The target is the Gag-pol polyprotein from Sesamum.

Target sequence: MAEPISVAIPITPKVDFTDLPKKFSGQFFKRWQQRMKIWLTMKGLLTVIQVIRPEPTDTNPRTAEIEQWTEKDQIGRGAILSALSGTLFDVYCADSYTAKSLWDELA

Starting binder sequence: SLEEAIKKVKKKVPDPKGVFKALMKLSDDFFDKAVAEGGEEAEEEVDEEEFEEYLIDFLKRILN

Modelled complex:
Amino acid sequence: MAEPISVAIPITPKVDFTDLPKKFSGQFFKRWQQRMKIWLTMKGLLTVIQVIRPEPTDTNPRTAEIEQWTEKDQIGRGAILSALSGTLFDVYCADSYTAKSLWDELA
Amino acid sequence: SLEEAIKKVKKKVPDPKGVFKALMKLSDDFFDKAVAEGGEEAEEEVDEEEFEEYLIDFLKRILN
């Protein structure tokens, strides 16, 4: 703790991961998949596996929509990765995956 | 749908953690029964619509 007392360490996520489903280790995929969907729904994050990044237009930059999507995407991606065994985590931890693309690849 | 039922229950109850734990227990019970009856391969053959209806029935009792 090298920071001033008024600045907390930002390790407390907005979403609590302590109740994540048991890690998927290669067996019982459908059970894990359904549990993960329920967890995402309970946390208000189900849209991260349903909806892609909003596309701006010339007349509608959609900045607030993109910012909200990005925040949820980062949380959802982290949660899905945290619920994978080390071997699968290594395959899917690349920054090029969104929560949705990661989810779709696992399916 | 299951996600709609979950969202409604979250709005109605003050403690969503209890609901989540109940859903996890019921999920385990459903899949455990399938595996007990048909072996480990039955796990991947579970009818997702039947599974979701099983959970929705529980959630409907909460919503009354």

Every structure and every effect on binding described here is a computed prediction, and none has been measured.

## Variant 1: positions 6, 16, 17 and 43

Against the starting design, I6V+P16L+K17R+E43F is predicted to make a poorer binder. Phe43 still lies against the target's Phe28 and Arg31, but lacks the salt bridge and backbone hydrogen bond that Glu43 makes with that arginine. Val6 keeps the isoleucine's partners, Leu16 leans more on the target's Met42, and Arg17 finds no lasting partner. We can't assign the loss to any one edit, and the starting sequence remains the working design.

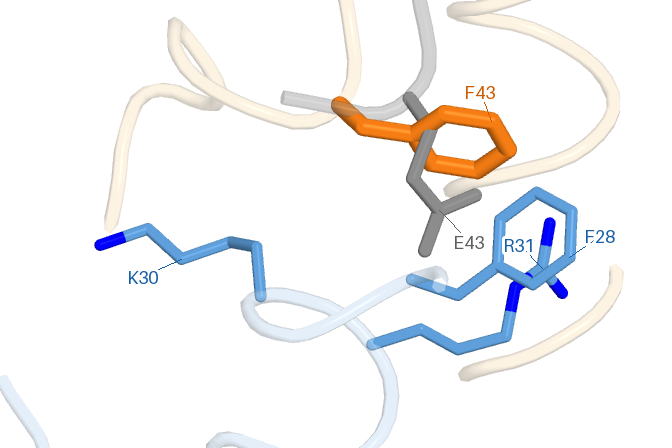
E43F beside the target's Phe28, Lys30 and Arg31, with the old side chain gray, the new one orange and target residues blue. Dashes in these pictures mark polar contacts in a single prediction; the text follows the consensus of the predictions, so the two can differ.

## Variant 2: positions 2, 20, 28 and 48

For L2I+F20P+D28F+E48R, we'd expect binding to be far weaker than the working design's. The binder has no reliable placement, so only the old contacts can guide us. Its Phe20 sits against the target's Asp19, Ile38, Trp39 and Met42; proline would give up that ring and could disrupt helix 2. The binder also loses the acids that pair with the target's Arg35 and Lys30. Any of these changes could contribute.

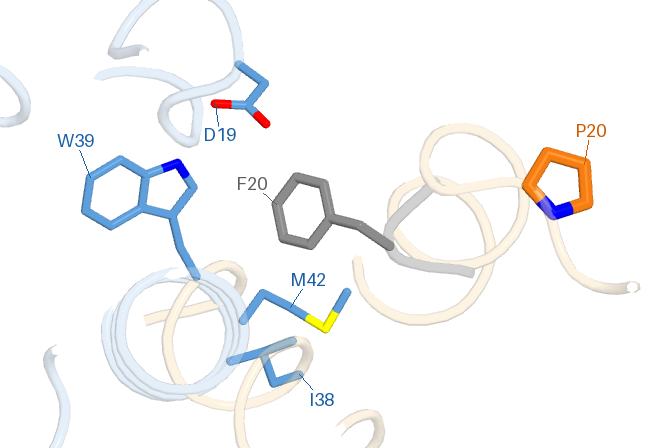
F20P laid onto the earlier design's pose, with the target's Asp19, Ile38, Trp39 and Met42.

## Variant 3: position 6

In predicted binding, I6V alone roughly parallels the working design. Valine reaches the target's Thr41 and Met42 just as isoleucine does, though the binder's Lys10 no longer rests against Met42. A slightly smaller hydrophobic side chain apparently suffices, so this edit alone is unlikely to explain variant 1. Ile6 stays.

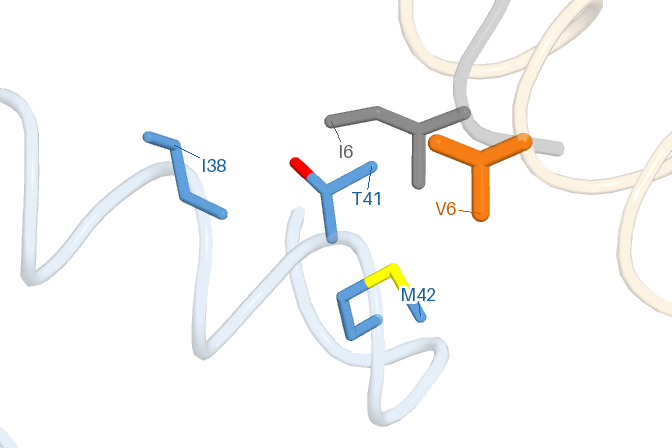
I6V with the target's Ile38, Thr41 and Met42.

## Variant 4: position 43

Introduced into the working design, E43A produces a predicted gain in binding. Alanine gives up the helix 3 glutamate's contacts with the target's Phe28 and Arg31 and only grazes Lys30. But the binder's Asp28 now forms a salt bridge with Arg31, and its Glu44 settles against the target's Phe28 and Phe29, although some backbone hydrogen bonds to Lys30 drop out. My reading is that a small side chain lets its neighbours fit better, which the phenylalanine of variant 1 may not allow. E43A is carried forward.

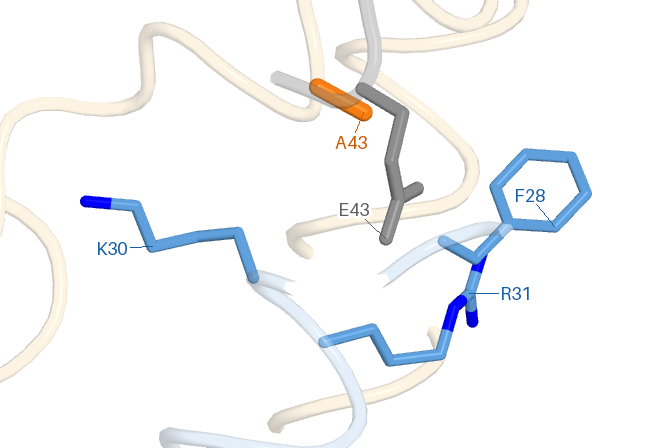
E43A with the target's Phe28, Lys30 and Arg31.

## Variant 5: position 17

K17D is predicted to leave binding essentially unchanged. The lysine, on helix 2, has no persistent contact with the target. Aspartate brings a negative charge near the target's Asp19, but any repulsion seems to matter little at this edge of the interface. Lys17 stays.

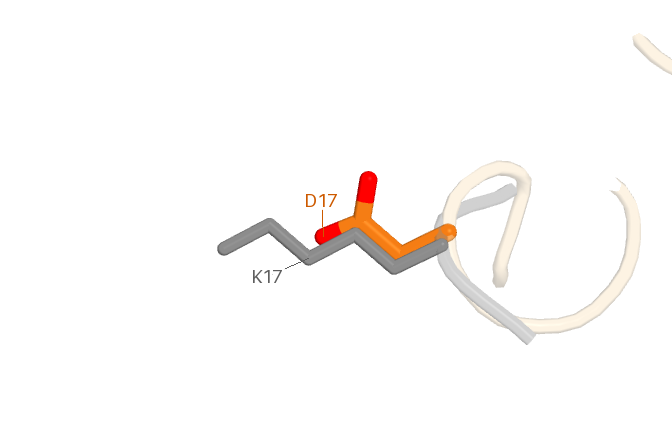
K17D, with no target residue close enough to be drawn.

## Variant 6: positions 2, 6, 28 and 40

We'd expect L2E+I6S+D28E+E40I to bind far more weakly than the working design. No dependable pose emerges. Glu2 and Ser6 put polar groups where helix 1 faces the target's Ile38 and Thr41, and Ile40 cannot make the glutamate's hydrogen bond to the backbone of the target's Phe28. Glu28 keeps the charge that pairs with the target's Arg31 and Arg35, but changes its reach. These effects can't be separated, and the edits are dropped.

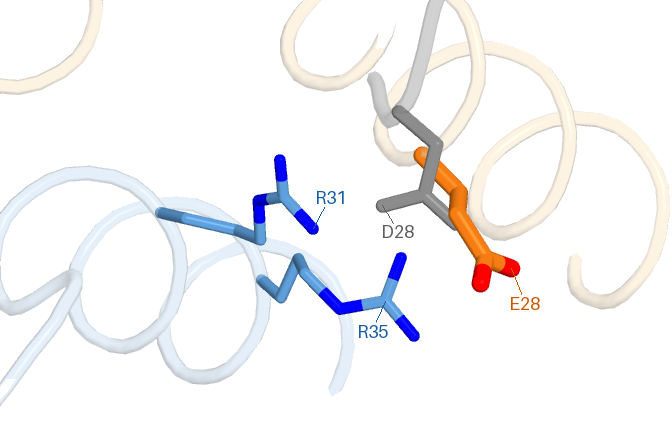
D28E with the target's Arg31 and Arg35.

## Variant 7: position 23

The L23A variant's predicted binding falls far short of the working design's. Leu23, on helix 2, presses against the target's Ile38, which alanine can hardly reach. The binder's Glu3, Lys10 and Glu48 also lose contacts, to the target's Thr41, Met42 and Gln34 respectively, and gains elsewhere on helix 2 don't compensate. The leucine probably fills a hydrophobic space that helps seat the surrounding helices, and it is retained.

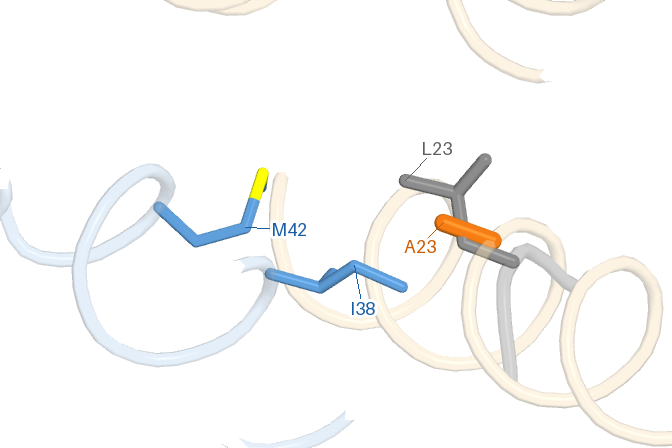
L23A with the target's Ile38 and Met42.

## Variant 8: position 24

Placed in the working design, M24Y brings a predicted loss of binding. Tyrosine keeps the methionine's contacts with the target's Arg35 and Ile38 and adds a hydrogen bond to the backbone of Asp19. However, the binder's Phe20, a helical turn away, loses Ile38 and picks up the target's Lys43. The rigid ring may be crowding its neighbour, at a cost the new bond doesn't repay. Met24 stays.

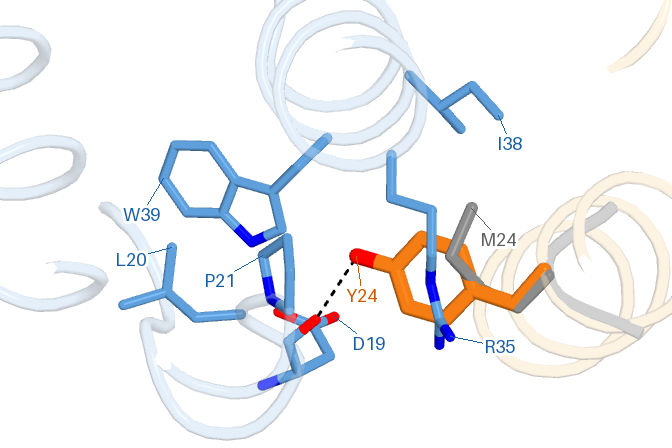
M24Y with the target's Asp19, Arg35, Ile38 and nearby residues.

## Variant 9: position 27

Against the working design, S27N is predicted to make a much poorer binder. Ser27, on helix 2, only brushes the target's Arg35. Asparagine extends to Ile38, while the binder's adjacent Asp28 loses its salt bridge to the target's Arg31. I'd infer that space is tight here, and that an amide is a poor partner for the hydrophobic isoleucine.

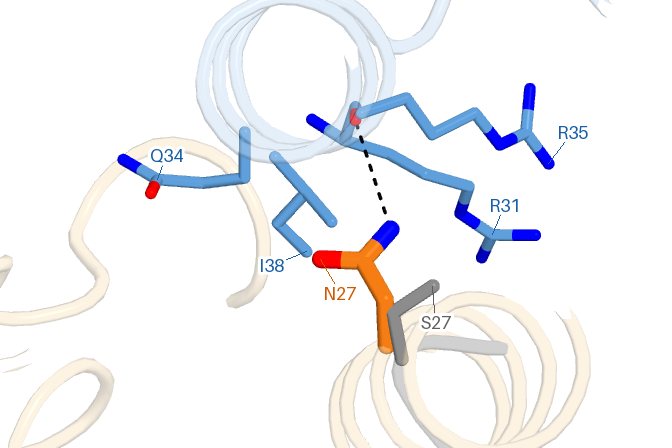
S27N with the target's Arg31, Gln34, Arg35 and Ile38.

## Variant 10: position 27 again

For S27W, we'd expect binding far weaker than the working design's. There is no trustworthy pose from which to read new contacts. Still, both a polar and an aromatic replacement fare badly, which suggests that size is the problem where helix 2 passes the target's Arg35. The serine is kept.

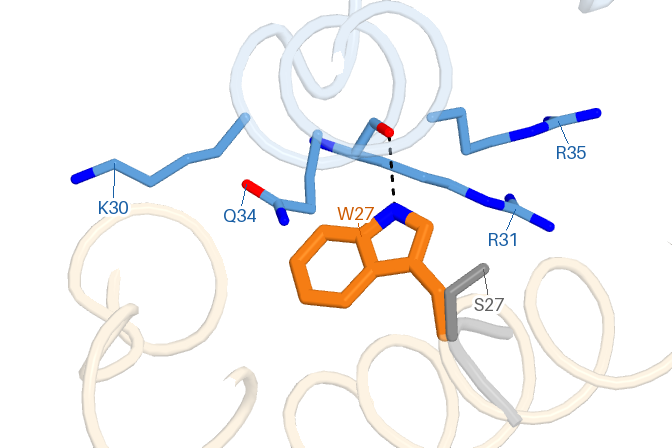
S27W with the target's Lys30, Arg31, Gln34 and Arg35.

## Variant 11: position 20

F20Y outperforms the working design in predicted binding. The ring keeps its contacts with the target's Asp19, Ile38, Trp39 and Met42, and the tyrosine adds a hydrogen bond to the Asp19 backbone. The binder's Ser27 and Glu40 also draw closer to the target's Arg35 and Gln27, respectively. Tyr24 reached the same backbone in variant 8, but here the bond comes with the existing packing intact, which probably makes the difference. F20Y joins E43A in the working design.

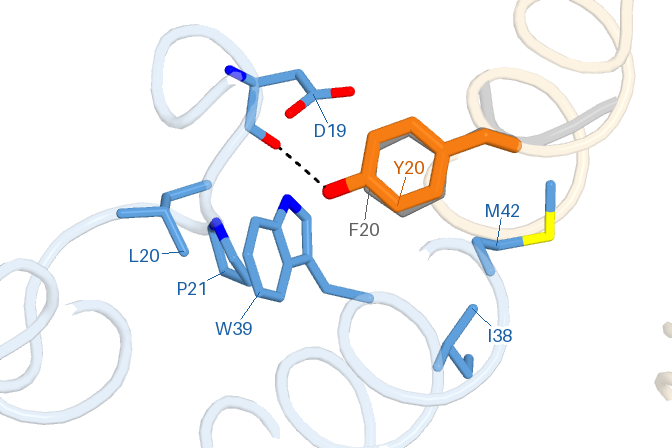
F20Y with the target's Asp19, Ile38, Trp39, Met42 and nearby residues.

## Variant 12: position 51

Introduced into the working design, F51A produces a predicted loss in binding. Phe51, on helix 4, covers the target's Gln34 and Ile38, whereas Ala51 offers only a backbone hydrogen bond to Gln34. The binder's Ser27 and Leu55 pick up Gln34, and its Glu48 pairs with the target's Lys37, but these contacts apparently don't replace the buried ring. Phe51 stays.

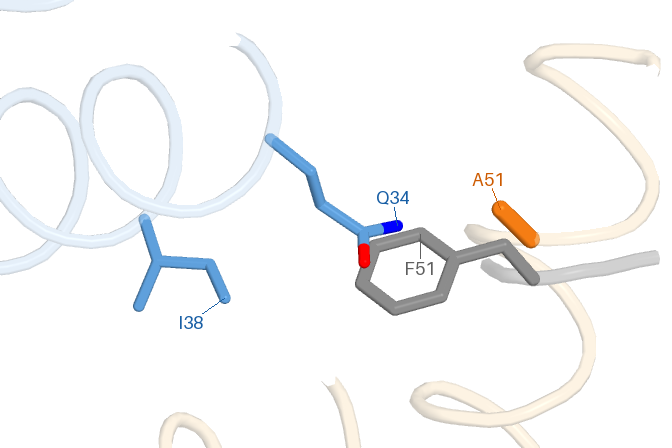
F51A with the target's Gln34 and Ile38.

## Variant 13: position 6 again

With Ala43 and Tyr20 now present, I6V is predicted to leave binding about where it is. Valine touches the target's Thr41 and Met42, where the isoleucine in this background reaches only Thr41. The binder's Val19 gains contact with Met42 while its Lys10, Ser27 and Glu40 lose contacts, and the exchange seems to even out. Ile6 is kept.

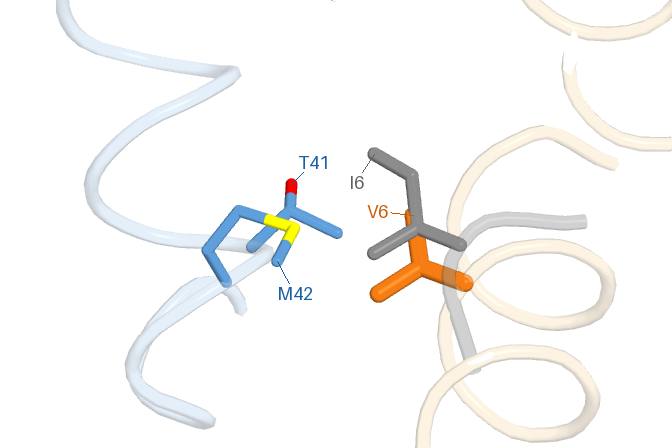
I6V with the target's Thr41 and Met42.

## Variant 14: positions 10, 23, 31 and 52

We'd expect K10I+L23Y+F31V+E52L to bind much more weakly than the working design. Ile10 lacks the lysine's hydrogen bond to the backbone of the target's Met42, and Leu52 lacks the glutamate's salt bridge to Lys37. Tyr23 reaches the target's Arg35 as well as Ile38, while Val31 gives up Lys30 and Gln34 and picks up Phe28. The binder shifts on the target, and its Asp28 and Asp32 both lose their salt bridges to the target's Arg31. No single edit can be blamed, and none is kept.

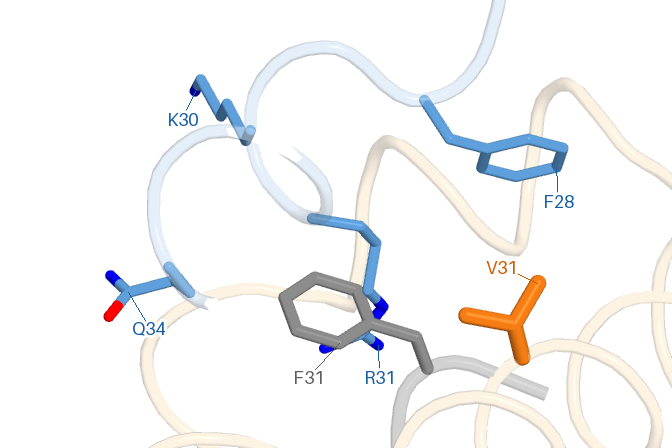
F31V with the target's Phe28, Lys30, Arg31 and Gln34.

## Variant 15: positions 2, 4, 16 and 57

In predicted binding, L2F+E4R+P16H+D57R surpasses the working design. Leu2 only skims the target's Ile38, but Phe2 lies against both Ile38 and Thr41, and the binder's Ile6 and Val19 gain contact with Met42. His16 remains as marginal as the proline, and neither new arginine holds a target contact. Fuller hydrophobic coverage by helix 1 is a plausible explanation, but Phe2 is not tested alone, and the arginines also change the binder's overall charge. All four edits are carried forward.

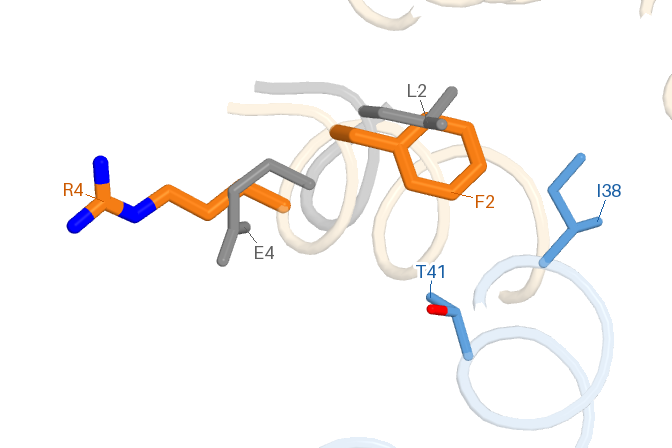
L2F and E4R, with the target's Ile38 and Thr41.

## Variant 16: position 31

Added to the working design, F31R produces a large predicted loss in binding. Like the phenylalanine, the new arginine lies along the target's Lys30, Arg31 and Gln34, and it even hydrogen-bonds to Gln34. But the binder's Val35, Glu40 and Glu44 lose contacts with the target's Phe28 and Phe29. A positive charge beside the target's lysine and arginine is probably unwelcome, whereas a neutral ring can rest on their aliphatic stems. Phe31 stays.

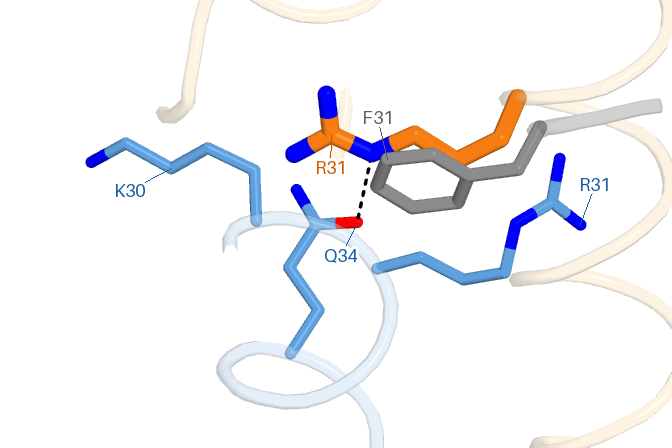
F31R with the target's Lys30, Arg31 and Gln34.

## The final design

The best design overall is variant 15, which carries L2F+E4R+P16H+F20Y+E43A+D57R. It is predicted to bind far better than the starting design, and its interface is modelled with confidence.

Final binder sequence: SFERAIKKVKKKVPDHKGVYKALMKLSDDFFDKAVAEGGEEAAEEVDEEEFEEYLIRFLKRILN

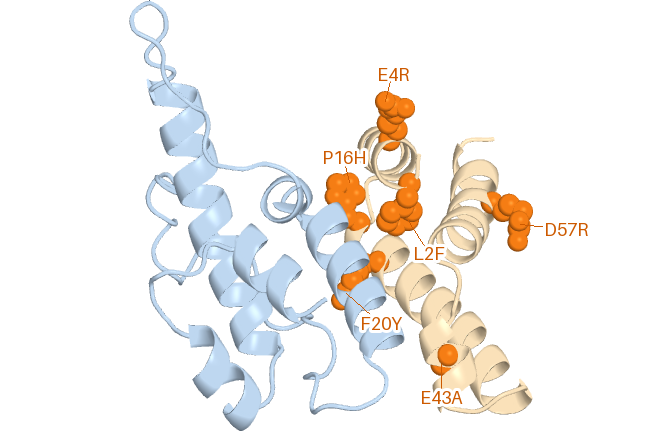
The final complex, with the target pale blue, the binder pale orange and side chains that differ from the start as orange spheres.

## What this target wants

The predictions favor hydrophobic coverage of the target's Ile38, Trp39, Thr41 and Met42. On the binder, that means an aromatic ring at position 20, preferably tyrosine for its bond to the target's Asp19 backbone, together with Leu23, a flexible Met24 and Phe51. On helix 1, either isoleucine or valine serves at position 6, and Phe2 looks helpful, though it is seen only alongside other edits.

Over the target's basic patch, they favor a neutral ring at binder position 31 and small side chains at 27 and 43. The best design also pairs Asp28 and Asp32 with the target's Arg31, Asp28 with Arg35, and Glu48 and Glu52 with Lys37, although none of these acids is tested alone.

The predictions argue against trimming the binder's Leu23 or Phe51 to alanine, enlarging Ser27, placing tyrosine at 24 or putting a positive charge at 31. An added hydrogen bond appears to help when the surrounding contacts survive it.